# Mutating a minibinder against a Campylobacter AAC(3) acetyltransferase

The target was an AAC(3) family N-acetyltransferase from Campylobacter.

Target sequence: MNLVDSFDLATGDFVVLTGNFNRYILEQIRKNKNYDLNTLINDIIQKIGTNGTLMFQTFSWDFCHNLGYDIKNTKSRTGALGNLALKRDDFKRTRHPIYSFAVWGKYQNDLVNLDNKSSFGVASPFEFMHKMNAKMIIVNLDLDNSFTFVHYAEEINKICYRYEKKFTGFYIDEFGQKSMRTYYMFVRNLEQNIITNLAPLHDLFIKFKVMSIKNSGKDEIKIIKLKNAYEIIEDDILSNKARSLHKTSI

Starting minibinder: MDKEFLEFLRKNYGEEFLEDLAFEAFGYHNGDDSPEDEDFSFDNYEYEPYFDDEDELRFTRRRKK

The two are predicted to dock like this:
Amino acid sequence: MNLVDSFDLATGDFVVLTGNFNRYILEQIRKNKNYDLNTLINDIIQKIGTNGTLMFQTFSWDFCHNLGYDIKNTKSRTGALGNLALKRDDFKRTRHPIYSFAVWGKYQNDLVNLDNKSSFGVASPFEFMHKMNAKMIIVNLDLDNSFTFVHYAEEINKICYRYEKKFTGFYIDEFGQKSMRTYYMFVRNLEQNIITNLAPLHDLFIKFKVMSIKNSGKDEIKIIKLKNAYEIIEDDILSNKARSLHKTSI
Amino acid sequence: MDKEFLEFLRKNYGEEFLEDLAFEAFGYHNGDDSPEDEDFSFDNYEYEPYFDDEDELRFTRRRKK
């Protein structure tokens, strides 16, 4: 049984994939020295079909550090498969220079045409994933290191421990045209010593059956339906002061 | 033996591939995605690959300079 069989994929699925695939990839290479990393992506695409959508988190913070952004060439810092996807002719990258996605399939054009200036809010790919009840699949990572979608719920509900911060820098578009652009990110309030802490949310997701966890050999797979997840997060914000989402560091 | 497999990966998949694996090991981490709190830049570090007792690829990192 290969890893993808554990993803519970069906025709037409809207999938967001992230994770640490190092163990799996190297296991495949040890079995076959000519293993093609595209095999994993192609297997997913075949299972969801042409009416499906596949997204990889391809986030980068170069724009925040005055290094500019090049939609074609700035590498993802959130996974090797996302960087592989960006090299493929059948994937395109969404526009936000910090919180971008590599996208294949039915909703590719809808997603790449989004022009959200804020990181997580209205008209973002995160809102699209919410509305579509996307299936998020997380391999070998905890929520604190993978589940950026939580910040969509925080931004929409205007939580008090984050604020909107402005970043301006050089942007090279898909046609090679360079311009100065301004984007925003909903960042933690550092004066309050806020740390993202999603371990309580993990327990809530299990309790309410929003998340399932299974193993494929040594690989752990979390599967989360994002519209259902949003309802749990929103309730925690409105009724529990977002205590399942953050803590104060000492 | 592990050095031989690392050499094979460099030769047949390239240095960019090993760099991507290091990013995956150290990328989106710490449970805090605020860029203002990130002192970390991948360009400031060297990454040394090794295999642990379970043959899992790990990296140590060391600040350049």
């Amino acid at each position: 049984m290969n890893l993808v069989d554990s993803f519970d994929l069906a025709t037409g699925d809207f999938v967001v994939l992230t994770g640490n695939f190092n163990r799996y990839i190297l296991e495949q290479i040890r079995k076959n020295k000519n293993y093609d990393l595209n095999t994993l992506i192609n297997d997913i695409i075949q299972k969801i079909g042409t009416n499906g959508t596949l997204m990889f988190q391809t986030f980068s913070w170069d724009f925040c550090h005055n290094l500019g952004y090049d939609i074609k060439n700035t590498k993802s810092r959130t996974g090797a498969l996302g960087n592989l996807a960006l090299k493929r002719d059948d994937f395109k990258r969404t526009r936000h220079p910090i919180y971008s996605f590599a996208v294949w399939g039915k909703y590719q054009n809808d997603l790449v045409n989004l022009d959200n200036k804020s990181s997580f809010g209205v008209a973002s790919p995160f809102e699209f994933m919410h509305k579509m009840n996307a299936k998020m699949i997380i391999v070998n990572l905890d929520l604190d290191n993978s589940f950026t979608f939580v910040h969509y719920a925080e931004e929409i509900n205007k939580i008090c421990y984050r604020y909107e911060k402005k970043f301006t820098g050089f942007y090279i578009d898909e046609f090679g045209q360079k311009s100065m652009r301004t984007y925003y990110m909903f960042v933690r309030n550092l004066e309050q010593n806020i740390i993202t802490n999603l371990a309580p949310l993990h327990d809530l997701f299990i309790k309410f059956k929003v998340m399932s966890i299974k193993n494929s050999g040594k690989d752990e797979i979390k599967i989360i339906k994002l519209k259902n997840a949003y309802e749990i997060i929103e309730d925690d914000i409105l009724s529990n002061k977002a205590r399942s989402l953050h803590k104060t560091s000492i | 033996m592990d050095k031989e497999f690392l050499e094979f990966l460099r030769k047949n998949y390239g240095e960019e591939f090993l760099e991507d694996l290091a990013f995956e090991a150290f990328g989106y981490h710490n449970g805090d995605d605020s860029p203002e709190d990130e002192d970390f830049s991948f360009d400031n570090y060297e990454y040394e690959p090794y295999f642990d007792d379970e043959d899992e690829l790990r990296f140590t990192r060391r600040r350049k300079k």

All structures and effects on binding described here were computed, and none was measured.

1. P35→F. In the starting binder, this loop proline rested against the target's C64 and F167. The variant scored level with the start, which remained the parent. The phenylalanine kept both contacts, reached target K165 and M185, and formed a backbone hydrogen bond to target H65. Binder E36 lost its salt bridge to K165, however, so gain and loss may have cancelled.

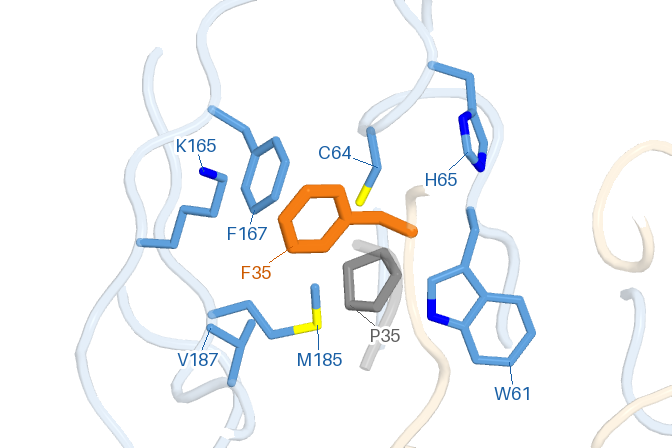
P35→F, with the old side chain in gray, the new one in orange, and target residues including C64, F167 and M185 in blue. Here and below, any dashes link polar atoms that lie close in one sampled model; a bond that most other predictions lack is treated as absent in the text.

2. F51→W + F59→N. Both positions lay on the binder's strands, where F51 leaned on target L26 and F59 only grazed target N22. The modelled interface deteriorated, and the pair was dropped. Neither new residue held a steady contact, the binder shifted, and its E24 lost its hold on target N20 and F21. One or both phenylalanines may have helped to seat the binder.

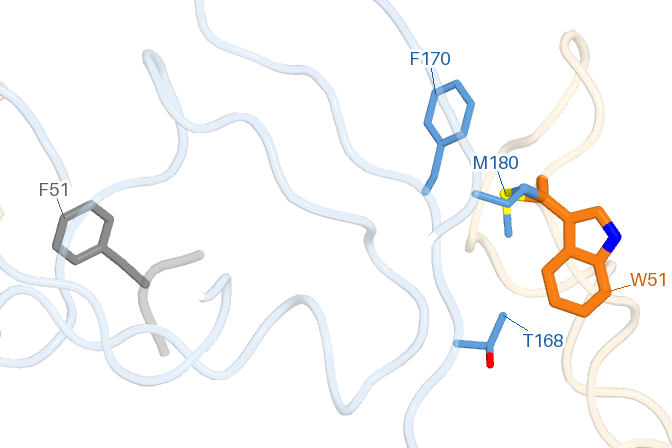
F51→W, with the old binder overlaid on the new pose and target T168, F170 and M180 drawn.

3. E24→D + S41→Y. On the binder's second helix, E24 touched target N20 and N22 and hydrogen-bonded to the backbone of F21 and A80; loop residue S41 had no regular partner. This variant scored above the parent and replaced it. The shorter aspartate kept the A80 bond and nestled against target N20 and G79, while Y41 met target H65. Binder Y28 and N30 also paired their backbones with target N145 and D144. Either mutation could have helped the loop settle.

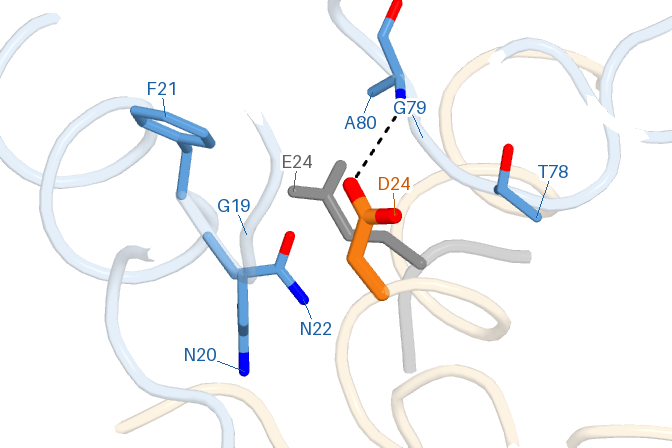
E24→D among target N20, F21, N22, G79 and A80.

4. F23→Y + H29→D. Binder F23, on the second helix, lay against target R77, and H29 in the loop just brushed target D144 and N145. Predicted binding was essentially unchanged, so the parent stayed. The tyrosine added a hydrogen bond to R77, while D29 remained marginal. Such a bond may earn little when it merely replaces bonds to water.

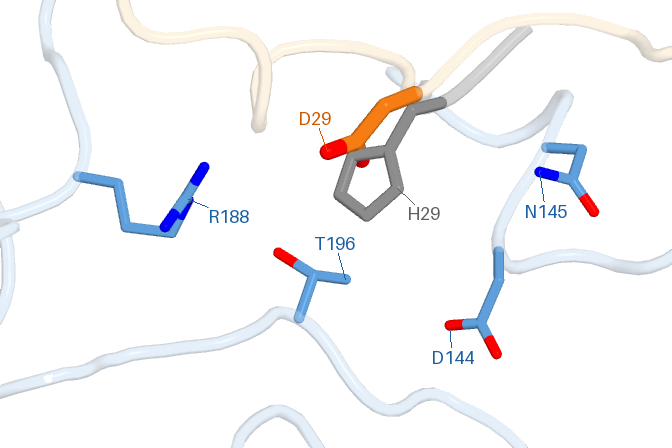
H29→D with target D144, N145, R188 and T196.

5. Y28→F + H29→F. In the binder's loop, Y28 touched target T78 and shared a backbone hydrogen bond with N145, while H29 was hardly engaged. The modelled interface neither improved nor deteriorated, and neither mutation was kept. F28 retained those interactions and added target Q57, F59 and S146, but F29 stayed peripheral and binder D24 lost touch with target N20. Broader contact brought no evident net benefit.

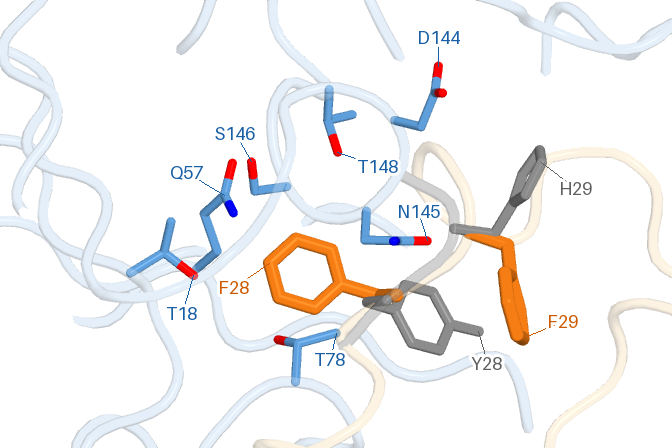
Y28→F + H29→F with target Q57, T78, D144, N145 and S146.

6. E16→M + L57→F. Binder E16, on the second helix, made a backbone hydrogen bond to target K75, and L57 on the second strand contacted target L26. The result was roughly a tie, leaving the parent in place. M16 lay along K75, and F57 spanned target N22 and L26. The binder's loop gave up contacts with target N145 and H151, possibly offsetting the extra packing.

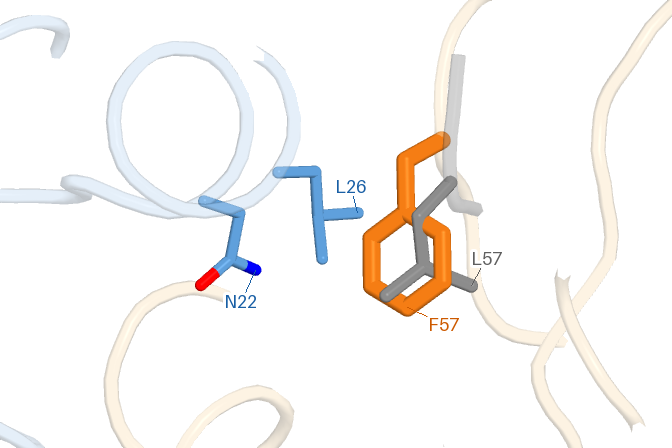
L57→F beside target N22 and L26.

7. E36→I. This glutamate in the binder's loop formed a salt bridge with target K165. The modelled interaction got stronger, and the variant became the parent. Isoleucine settled onto target C64, F167 and M185, and binder D33 and S34 gained hydrogen bonds to target R188, although Y28 and N30 lost backbone bonds. Covering a nonpolar patch with a branched hydrocarbon side chain was probably worth more than the salt bridge.

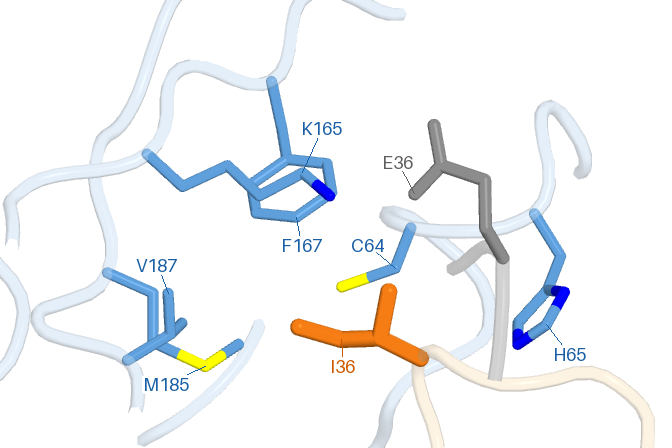
E36→I with target C64, K165, F167 and M185, the old binder overlaid on the new pose.

8. F17→Y. From the binder's second helix, F17 contacted target I25 and L37. Adding the hydroxyl made no appreciable difference to predicted binding, and it was not adopted. Y17 kept L37 but lost I25, while binder N30 and G31 picked up contacts with target S146 and T148. The aliphatic surface presumably offered the hydroxyl nothing to bond with.

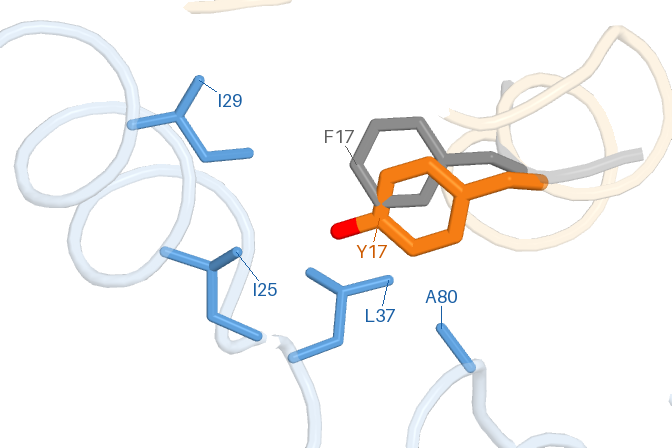
F17→Y with target I25, I29, L37 and A80.

9. D33→Y. The binder's loop aspartate sat against target V187 and R188, holding the arginine through both a salt bridge and a hydrogen bond to its backbone. The variant was expected to be a weaker binder and was set aside. Tyrosine touched target W61 instead, binder S34 lost its bond to R188, and I36 slipped off target C64 and M185. This suggested that D33 anchored the neighbouring stretch of loop.

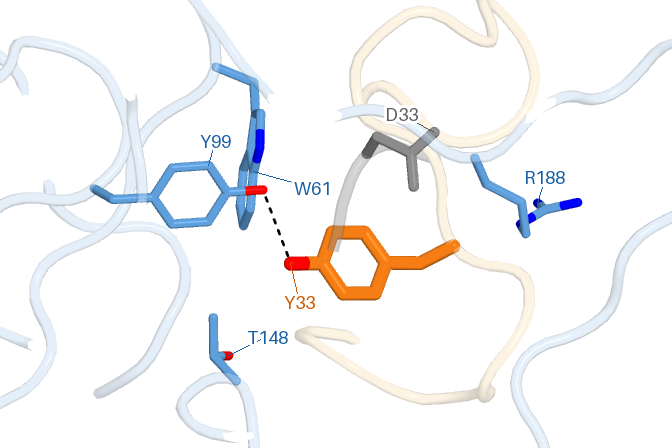
D33→Y with target W61, Y99, T148 and R188, the old binder overlaid on the new pose.

10. F23→D + I36→M. Binder F23 rested on target R77, and I36 covered target C64, F167 and M185. Together the mutations scored below the parent, which was retained. D23 gained a salt bridge to R77, but M36 moved to target Y163, K165, V187 and L190, leaving binder P35 on the patch. Binder D33 also lost its bond to the R188 backbone. A poorer loop fit was a plausible cause, though removing the ring at 23 may also have mattered.

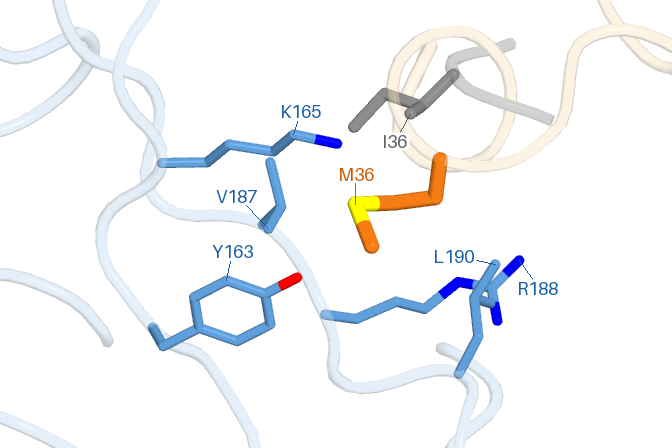
I36→M with target Y163, K165, V187 and L190, the old binder overlaid on the new pose.

11. F17→V + D24→N. On the binder's second helix, F17 touched target I25 and L37, while D24 sat by target N20 and G79 and bonded to the A80 backbone. The modelled interaction got weaker, so both were discarded. Valine scarcely reached L37. N24 kept the A80 bond and added one to target N22. The cost could have come from lost hydrophobic bulk, lost negative charge, or both.

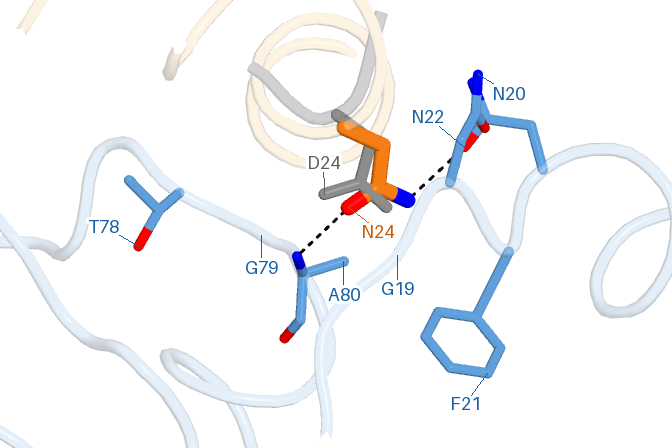
D24→N among target N20, N22, G79 and A80.

12. P35→F + F42→P. In this parent's loop, P35 touched target W61 and made a backbone hydrogen bond to H65, and F42 leaned on target R77. The modelled interface improved, and both mutations were carried forward. F35 had the same partners as the proline, and P42 had no steady ones, so their contacts did not explain the gain. Binder H29 and N30 newly engaged target S146 and T148, hinting at a change in loop shape. P35→F alone had been neutral, but on a different parent, so the credit could not be assigned.

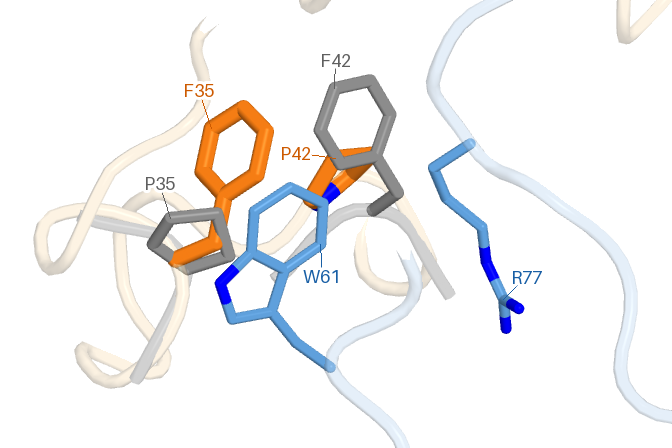
P35→F + F42→P with target W61 and R77.

13. G27→S + D32→F. Within the binder's loop, G27 skimmed target L141 and N145, while D32 contacted target H151 and formed a salt bridge with R162. This variant scored far below the parent and was rejected. S27 pressed against N145, and F32 switched to target W61, C64, F167, M185 and V187. The salt bridge vanished, as did hydrogen bonds from binder H29, N30 and S34. The new nonpolar contact apparently could not make up for a disturbed polar network.

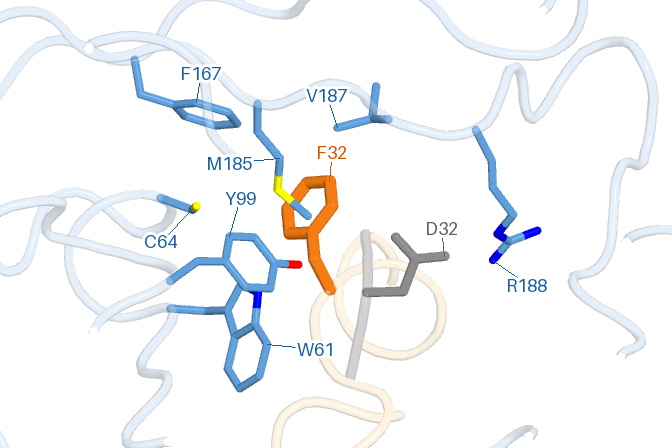
D32→F with target W61, C64, F167, M185 and V187.

14. E19→L + F23→K. Along the binder's second helix, E19 paired with the charge of target K75, and F23 lay on target R77. The modelled interaction stayed about as strong, and the parent was kept. L19 found no lasting partner, and K23 put a positive charge near R77. Both positions seemed tolerant, although a new bond from binder Y41 to the target's D62 backbone may have compensated.

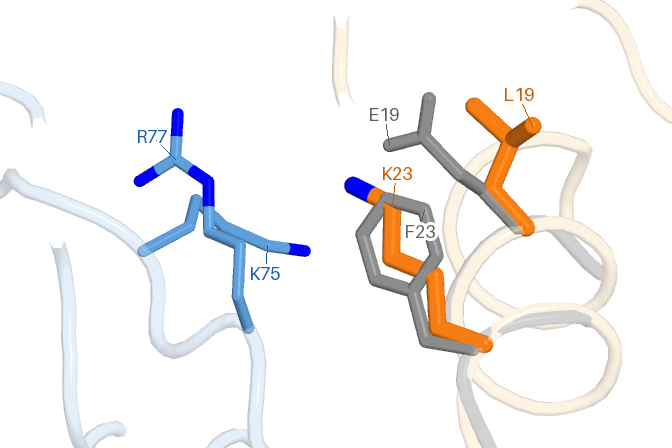
E19→L + F23→K with target K75 and R77.

15. E16→Y. By now, E16 on the binder's second helix made only glancing contact with target K75. The variant scored on a par with the parent and was not taken further. The ring lay against K75, while binder F51 lost contact with target L26. As with methionine earlier, covering this flexible lysine appeared to offer little.

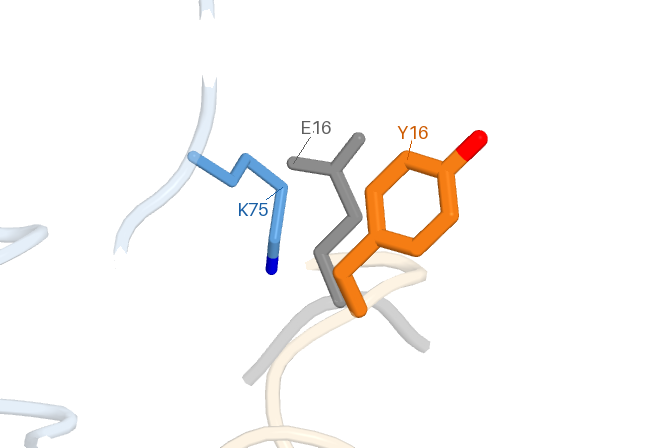
E16→Y beside target K75.

16. F23→E + A25→S. In the same binder helix, F23 contacted target R77, and A25 sat at the edge of target N20 and N22. The modelled interface deteriorated, so the parent stood. E23 formed salt bridges with target K75 and R77, and S25 remained marginal. Binder E19 lost its own bridge to K75, and H29 and N30 lost contacts with target S146 and T148. The new acid may have competed with E19, but the serine, which suits helices less well than alanine, could also have been responsible.

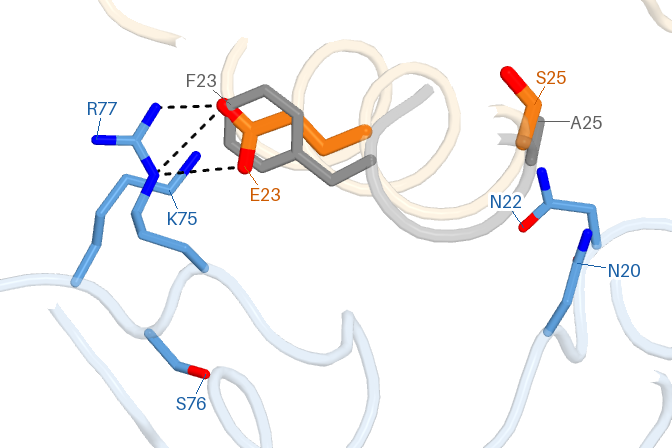
F23→E + A25→S with target N20, N22, K75 and R77.

17. E19→D + D24→K. Binder E19 bridged to target K75, and D24 was tucked against target N20 and G79, bonded to the A80 backbone. The variant was expected to be a much weaker binder and was dropped. The shorter D19 lost K75, while K24 bonded to the backbone of target G19 and T78. Binder H29, well engaged in this parent, lost its hydrogen bonds to target T18 and G19. Lysine donates hydrogen bonds where aspartate accepts them, and it may have displaced H29, although it was not tested alone.

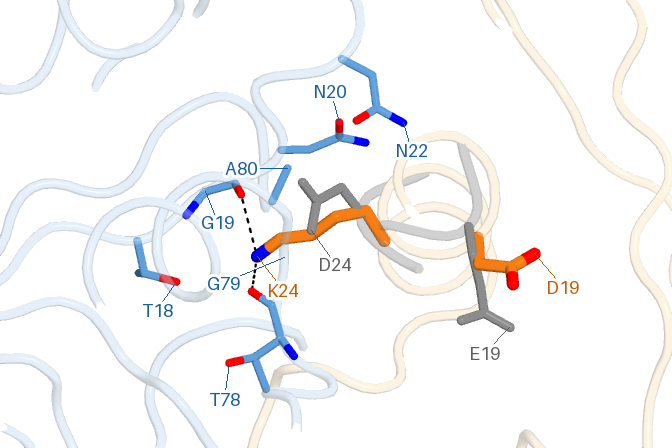
E19→D + D24→K with target T18, G19, N20, T78 and A80.

18. D20→P + G27→D. On the binder's second helix, D20 formed a salt bridge with target K75, touched A80 and hydrogen-bonded to N83; loop residue G27 lay just within reach of target L141 and N145. The modelled interaction got much weaker, and the parent was retained. P20 kept only A80. D27 pressed on L141 and N145, and binder H29 lost backbone bonds to target Q57 and N145. Proline may have strained the helix as well as removing polar contacts, and a side chain at 27 may have distorted the loop.

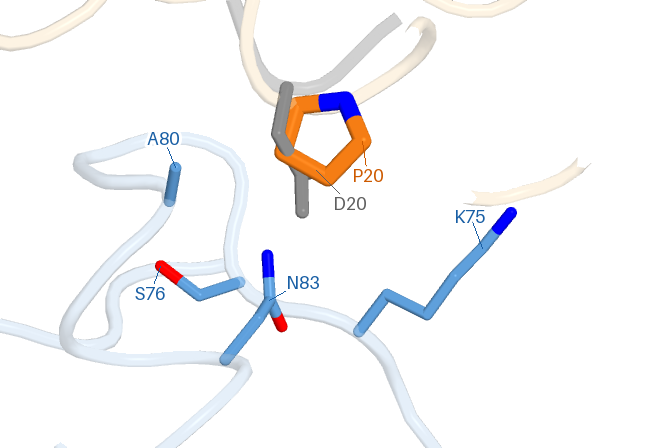
D20→P with target K75, S76, A80 and N83.

The best design was variant 12, which carried E24→D + P35→F + E36→I + S41→Y + F42→P. It scored far above the starting binder, and its interface was predicted with confidence.

Final sequence: MDKEFLEFLRKNYGEEFLEDLAFDAFGYHNGDDSFIDEDFYPDNYEYEPYFDDEDELRFTRRRKK

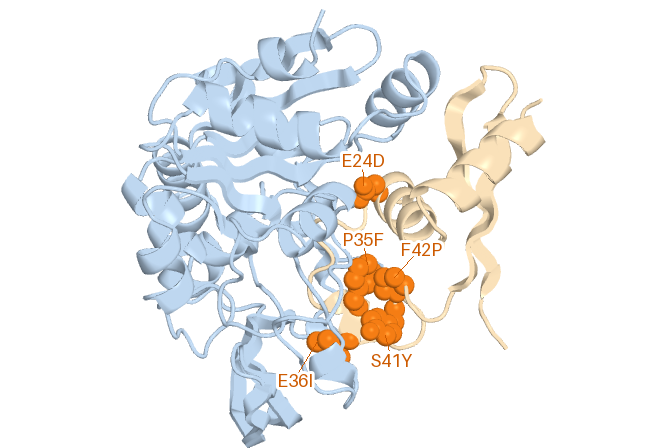
The final complex, with the target in pale blue, the binder in pale orange, and side chains that differ from the start as orange spheres.

Overall, the predictions favored a binder that covered two nonpolar areas of the target and held the polar surface with well-placed hydrogen bonds and salt bridges. Binder F5, F8, L9, Y13, F17, F51 and L57 supplied large hydrophobic side chains to the area around target L26, I29 and L37. At target C64, F167 and M185, the preferred residue was isoleucine at binder position 36, the only gain traced to a single mutation. Nearby, binder aromatics F35 and Y41 met target W61 and H65, though each was adopted as half of a pair.

On the polar surface, the models favored aspartates: binder D20 at target K75 and N83, D24 at the A80 backbone, D32 at R162 and D33 at R188. Of these, only D33 was tested by itself. Binder H29 and N30 added hydrogen bonds around target T18, Q57 and N145, and all three of the largest setbacks disturbed that network.

The predictions argued against trading D33 for an aromatic ring. With less certainty, because the mutations came in pairs, they also disfavored a small residue at binder position 17, proline at 20, an acid at 23, lysine or asparagine at 24, a side chain at 27, phenylalanine at 32, methionine at 36, and replacing F51 and F59. Extra contacts with target K75 or R77 brought no predicted benefit in any variant that introduced them at binder positions 16 or 23.